# Editing a minibinder against ribosomal protein uS15

The target was uS15, a protein of the bacterial small ribosomal subunit. Structures and outcomes were computed rather than measured, so every binding effect is a prediction.

Target sequence: MLTQEAKSEIIAKYAVHEGDTGSPEVQIAVLTARIAYLTEHLKEHKKDHHSRRGLLKMVGHRRRLLSYLYKKDIERYRSIIAKLNLRK

Starting binder, 93 residues: SLAAEAQRLLDRLEERARGSPKKRRIVYYLRRFFNAVMADDPSEEADELKVKYLDEAVAVYLAPDDDDIDDEFDDLENEFINLVLQIYILQSQ

Computed backbone of the complex, before any changes:
């Protein structure tokens, strides 16, 4: 589970500008942390269908945000991929 | 490859489903879920199909009826779903 403290740290770390709480970078970072958490959670809670549905939705959402950055600003895309250690 | 392994698990599920209408319906939706992931389509419509097919498989699994799901089928089903989810997560990176 992603705590409010952990989420706030991610927002502060990946903010593109002062006060940024909703840029694609911040959203991708928060989604990445939640995806990692749910992936580990589902290894032990194999029958948690609700969490599994949530994981599917978050993965799709992150994919679309990354695609958006790739099309609109390749430098921002490359930066967030590197910072989060993601591979396309 | 992960795709080849997922296909092998699906084939084993299909074999285990012979003679069981409930298991065959579960496998029907699991195959559609797998195909939807393998299409590698990033659209919201494709994402909705993935959720739909997995929800339908779960609904059949949970249906109150006399056709019990055995432990081996259940274990194979879980292993398959987790592997396909792993493929999907990698596609999004």
């Amino acid at each position: 589970m992603l705590t409010q403290e952990a989420k706030s740290e991610i927002i502060a770390k990946y903010a593109v500008h002062e006060g940024d709480t909703g840029s694609p970078e911040v959203q991708i970072a928060v989604l990445t942390a939640r995806i990692a958490y749910l992936t580990e959670h589902l290894k032990e809670h194999k029958k948690d269908h609700h969490s599994r549905r949530g994981l599917l939705k978050m993965v799709g959402h992150r994919r679309r945000l990354l695609s958006y950055l790739y099309k609109k600003d390749i430098e921002r895309y490359r930066s967030i991929i590197a910072k989060l250690n993601l591979r396309k | 490859s992960l795709a080849a392994e997922a296909q092998r698990l699906l084939d084993r599920l299909e074999e285990r489903a012979r003679g069981s209408p409930k298991k065959r319906r579960i496998v029907y939706y699991l195959r559609r879920f797998f195909n939807a992931v393998m299409a590698d389509d990033p659209s919201e419509e494709a994402d909705e199909l993935k959720v739909k097919y997995l929800d339908e498989a779960v609904a059949v699994y949970l249906a109150p009826d006399d056709d019990d799901i055995d432990d081996e089928f259940d274990d194979l089903e879980n292993e398959f779903i987790n592997l396909v989810l792993q493929i999907y997560i990698l596609q999004s990176q």

The mostly helical target site combined hydrophobic Leu55, Leu56 and Val59 with His49 and the basic residues Lys46, Lys47, Arg52, Arg53 and Arg62 to Arg64. The binder faced it mainly with helices 3 and 4.

## Trial 1

The I89D/Q93H variant was predicted to lose much of the starting affinity. In binder helix 4, Ile89 had grazed target Ile35, Thr39, Val59 and Arg62; aspartate packed against Val59 and paired with Arg62. Terminal residue 93 traded target Leu86 for a backbone hydrogen bond to Tyr77. Charge beside hydrophobic residues may have been costly, though neither edit was isolated.

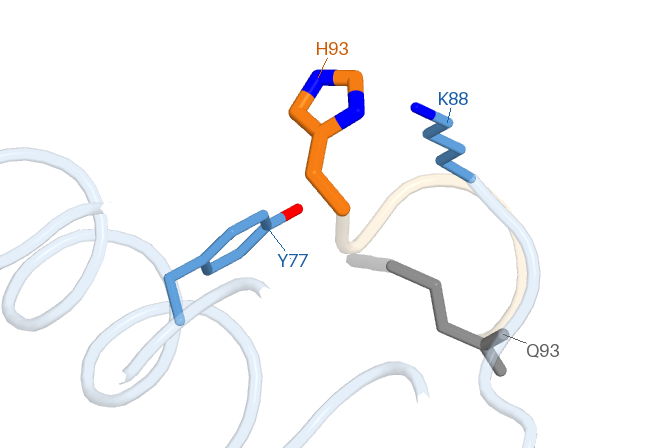
Q93H near target Tyr77 and Lys88, with the old binder overlaid on the new pose (old side chain gray, new orange, target blue). Dashes in these pictures mark polar contacts in a single prediction; the text follows the consensus of the predictions, so the two can differ.

## Trial 2

Under D40N, modelled binding was about the same. This binder loop residue kept its backbone hydrogen bond to target Arg63 and swapped a salt bridge for another hydrogen bond, suggesting its charge was dispensable. The starting binder remained the best design so far.

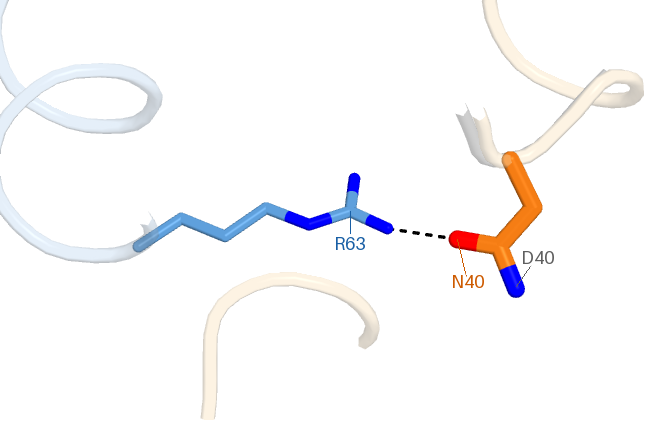
D40N beside target Arg63.

## Trial 3

The D47S/D55E substitutions greatly reduced predicted affinity. In binder helix 3, serine replaced Asp47's salt bridge to target Arg64 with a hydrogen bond, while Glu55 still paired with target Arg53. The lost charge pair was a plausible cause, but the longer glutamate could also have contributed.

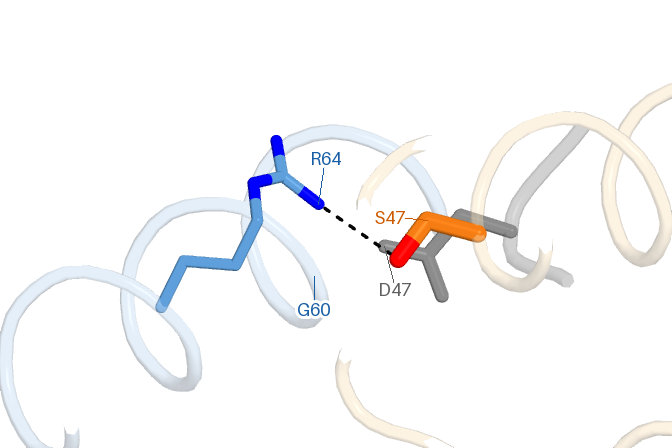
D47S with target Gly60 and Arg64.

## Trial 4

D47N with L54I appeared to compromise binding in the model. Neutral Asn47 lost the salt bridge and only brushed target Arg64. Further along binder helix 3, Leu54 had rested on target Arg52 and Leu56, whereas isoleucine kept only Leu56. Either loss could have mattered.

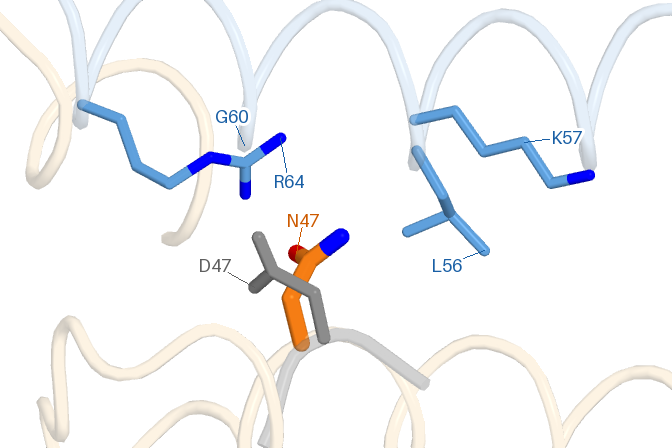
D47N with target Leu56, Lys57, Gly60 and Arg64.

## Trial 5

Carrying Q93D, the binder was expected to attach less firmly. Its terminal glutamine had lain against target Leu86, which the shorter, charged aspartate scarcely reached. Binder Glu44 also lost its salt bridge to target Arg64. The terminus seemed to benefit from glutamine's reach.

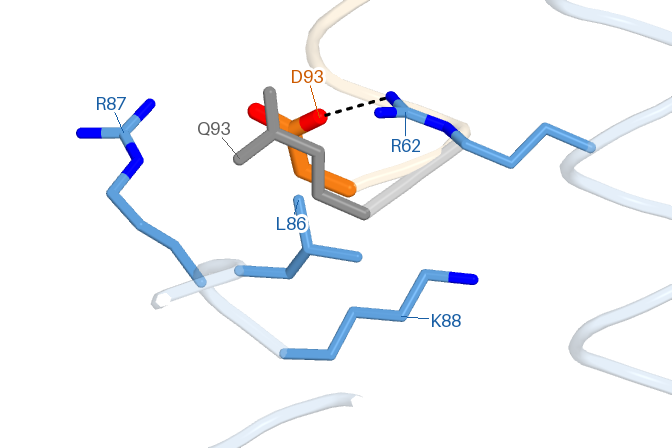
Q93D with target Arg62, Leu86, Arg87 and Lys88.

## Trial 6

S92A was an affinity-neutral change in the prediction and was not kept. At the end of binder helix 4, alanine gave up serine's hydrogen bond to target Arg62 but still packed against Arg63. The hydroxyl therefore seemed optional.

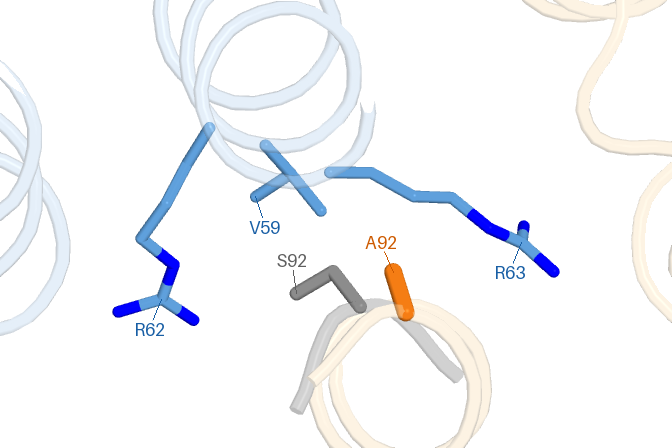
S92A with target Val59, Arg62 and Arg63.

## Trial 7

Under D47H and D55N, predicted binding was far worse. Both helix 3 aspartates had formed salt bridges, to target Arg64 and Arg53 respectively. The variant could not be placed reliably, so its contacts were unknown, but removing both charges plausibly weakened attraction to this basic surface.

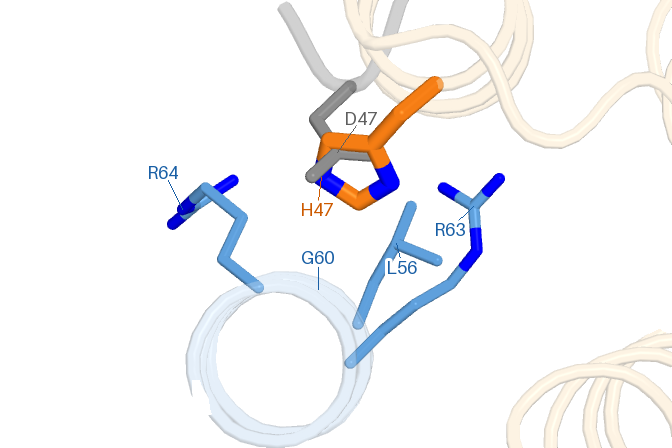
D47H with target Leu56, Gly60, Arg63 and Arg64.

## Trial 8

The S92R substitution sharply reduced predicted affinity, and no trustworthy binding geometry emerged. Binder Ser92 had sat against target Arg62 and Arg63. Since alanine was tolerated there, arginine's bulk or positive charge was a likelier problem than the missing hydroxyl.

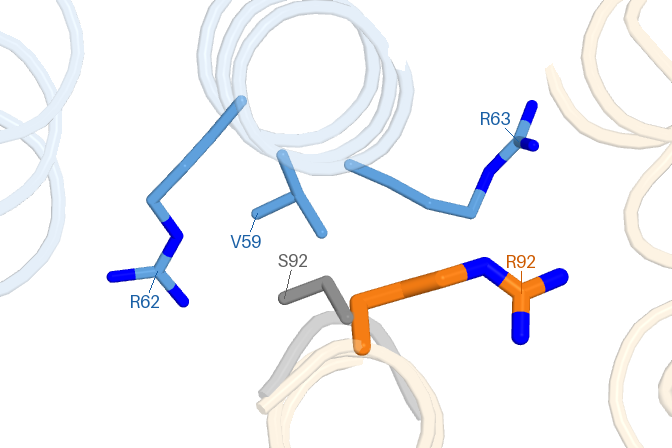
S92R with target Val59, Arg62 and Arg63.

## Trial 9

D71E appeared to boost modelled binding, and the variant became the best design so far. Neither acid at this helix 4 position touched the target consistently. Elsewhere, binder Leu54 and Asp55 gained contacts with target His49, while Leu85 left target Arg52 and Ser92 lost its bond to Arg62. The contacts offered no direct explanation.

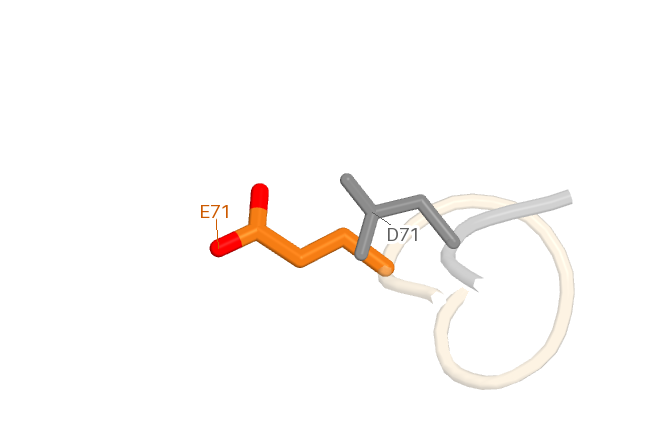
D71E, with no target residue close enough to draw.

## Trial 10

Carrying Y61W and N82Q, the binder was predicted to attach much less firmly than the D71E design. Residue 61 in helix 3 still lay against target Lys47, and residue 82 in helix 4 still hydrogen-bonded to the target Leu42 backbone. However, the recently gained His49 contacts disappeared, so the larger side chains may have shifted the fit.

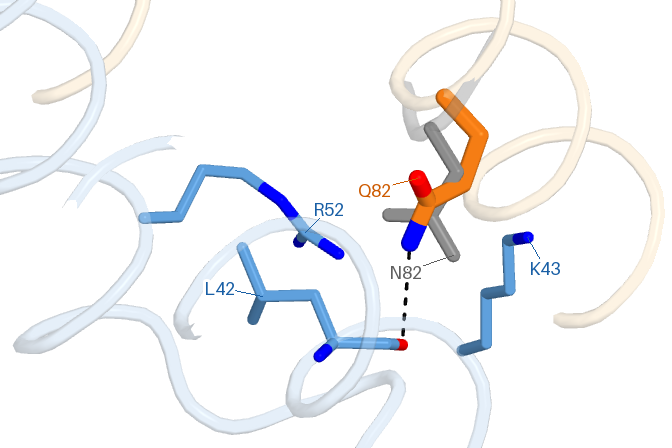
N82Q with target Leu42, Lys43 and Arg52.

## Trial 11

The D55H/Y88F variant showed a large drop in computed affinity. Binder Asp55 had bonded to target His49 and paired with Arg53; histidine merely grazed Arg53. In helix 4, Phe88 kept tyrosine's packing on target Leu56 and Val59 but lost its hydrogen bond to the Gly60 backbone. Both edits thus removed polar interactions.

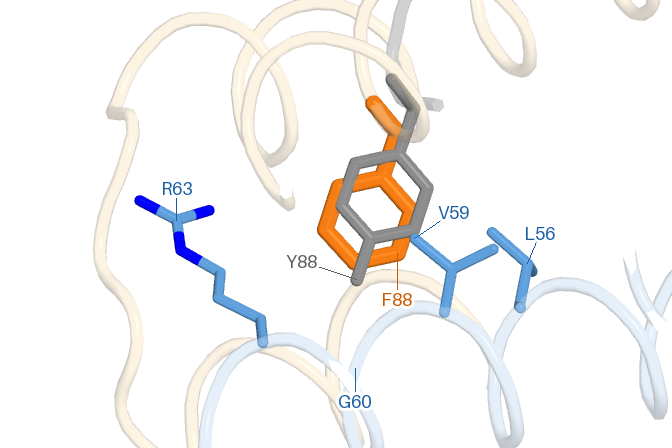
Y88F with target Leu56, Val59, Gly60 and Arg63.

## Trial 12

Under Y88F and Q91L, predicted binding was better, and both joined D71E in the best design so far. Binder Phe88 again covered target Leu56 and Val59, while Leu91, like the glutamine before it in helix 4, only skimmed target Arg63. Binder Ile89 settled against Val59, and Ser92 bonded to Arg63.

Closer hydrophobic packing may have helped, though neither edit could be credited alone. The result also implicated D55H in the previous loss.

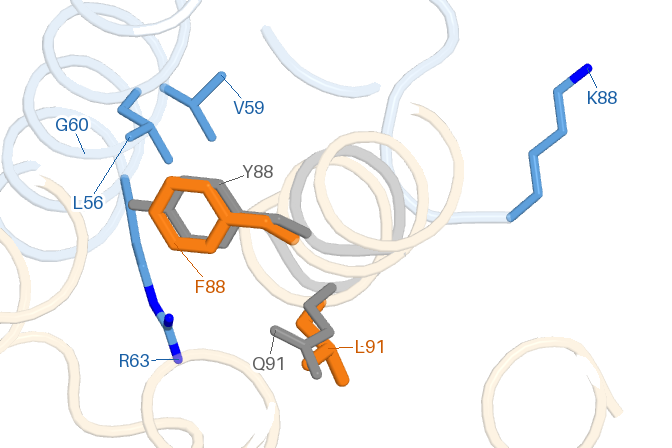
Y88F and Q91L with target Leu56, Val59, Gly60, Arg63 and Lys88.

## Trial 13

The D40K/V51W substitutions greatly reduced predicted affinity, leaving the binder's placement uncertain. Its loop residue Asp40 had paired with target Arg63, and Val51 in helix 3 had nestled against target Arg53 and Leu56. Since Asn40 had been tolerated, repulsion from lysine or crowding by tryptophan seemed likelier than simple loss of the salt bridge.

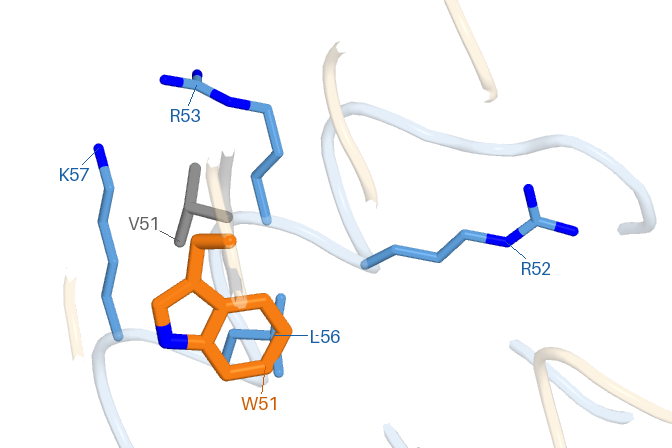
V51W overlaid on the earlier pose, with target Arg52, Arg53, Leu56 and Lys57.

## Trial 14

P42D with F88H appeared to compromise modelled binding severely. In the binder loop, Asp42 kept proline's contact with target Arg63 and bonded to Ser67. His88 stayed on target Leu56 and Val59, adding a hydrogen bond to the Leu56 backbone, but binder Tyr61 and Asp74 lost target Lys47. The new bonds may not have offset a more polar ring or a looser loop.

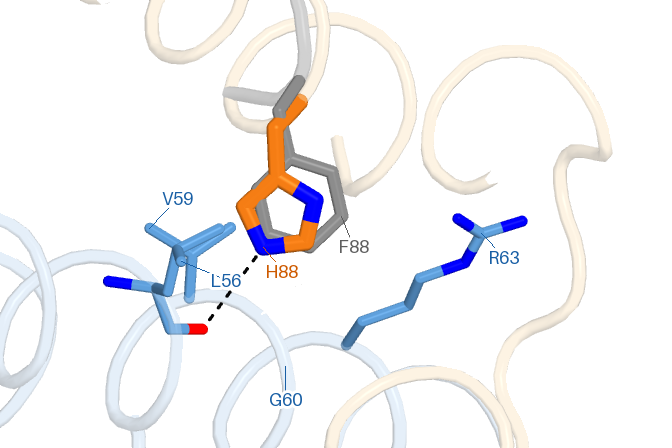
F88H with target Leu56, Val59, Gly60 and Arg63.

## Trial 15

Carrying L85M, the binder was expected to attach less firmly. Methionine kept this helix 4 position against target Leu55 and Leu56 and also reached Arg52. Yet binder Leu54 and Asp55 lost target His49, and Tyr61 lost Lys47, suggesting that branched leucine seated the helices better.

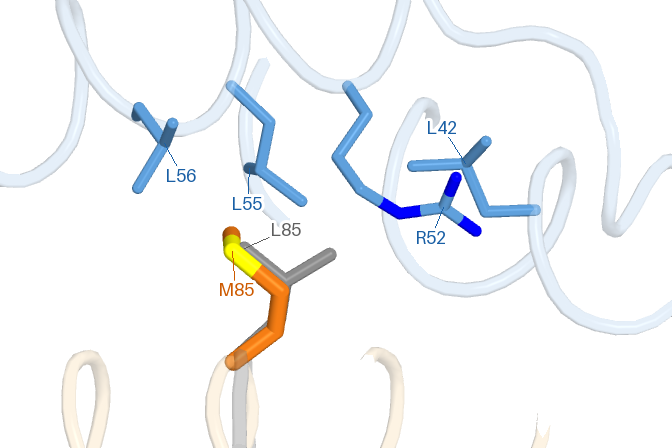
L85M with target Leu42, Arg52, Leu55 and Leu56.

## Trial 16

The S43M/L91T variant was predicted to have much lower affinity. Binder loop residue 43 lost its faint touch on target Arg64, while residue 91 stayed marginally near Arg63. Binder Tyr61 left target Lys47, and Asn82 lost its bond to the Leu42 backbone. The edited residues' own contacts did not explain the decline.

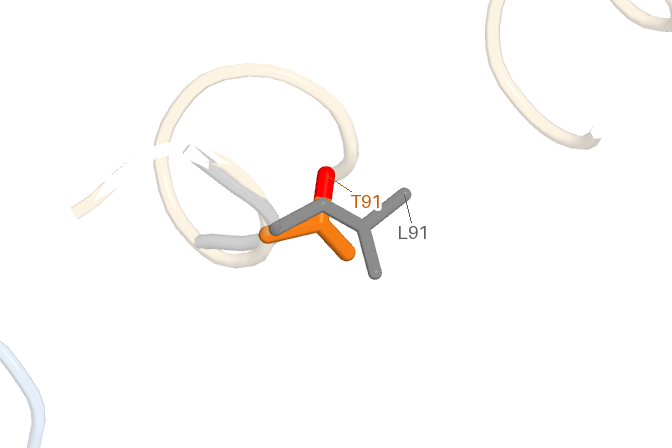
L91T, with no target residue close enough to draw.

## The best design and what the target wants

The best design, from trial 12, carried D71E, Y88F and Q91L. It was predicted to bind far better than the start, with a confidently modelled interface.

Final binder: SLAAEAQRLLDRLEERARGSPKKRRIVYYLRRFFNAVMADDPSEEADELKVKYLDEAVAVYLAPDDDDIDEEFDDLENEFINLVLQIFILLSQ

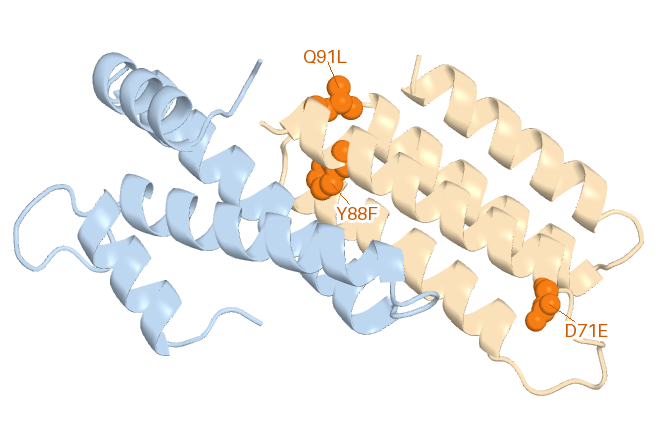
The final complex, with the target pale blue, the binder pale orange and the changed side chains as orange spheres.

The predictions favored a hydrophobic center, with binder Phe33, Val51, Leu85, Phe88 and Ile89 covering target Leu55, Leu56 and Val59. Around it, they favored acids facing basic residues: binder Asp47 against target Arg64, and Asp55 against Arg53 and His49. Neither aspartate was edited alone, but every variant replacing one fared worse. Binder Asp74 and Asp75 similarly paired with target Lys47 and Lys46.

The models also favored serine or alanine at binder position 92, aspartate or asparagine at 40, and glutamine at 93. Glu71 and Leu91 belonged to the preferred design despite little direct contact. The models argued against arginine at 92 and methionine at 85 and, less certainly because the edits were paired, against lysine at 40, polar replacements at 88 or 89, and extra bulk at 51, 61 or 82.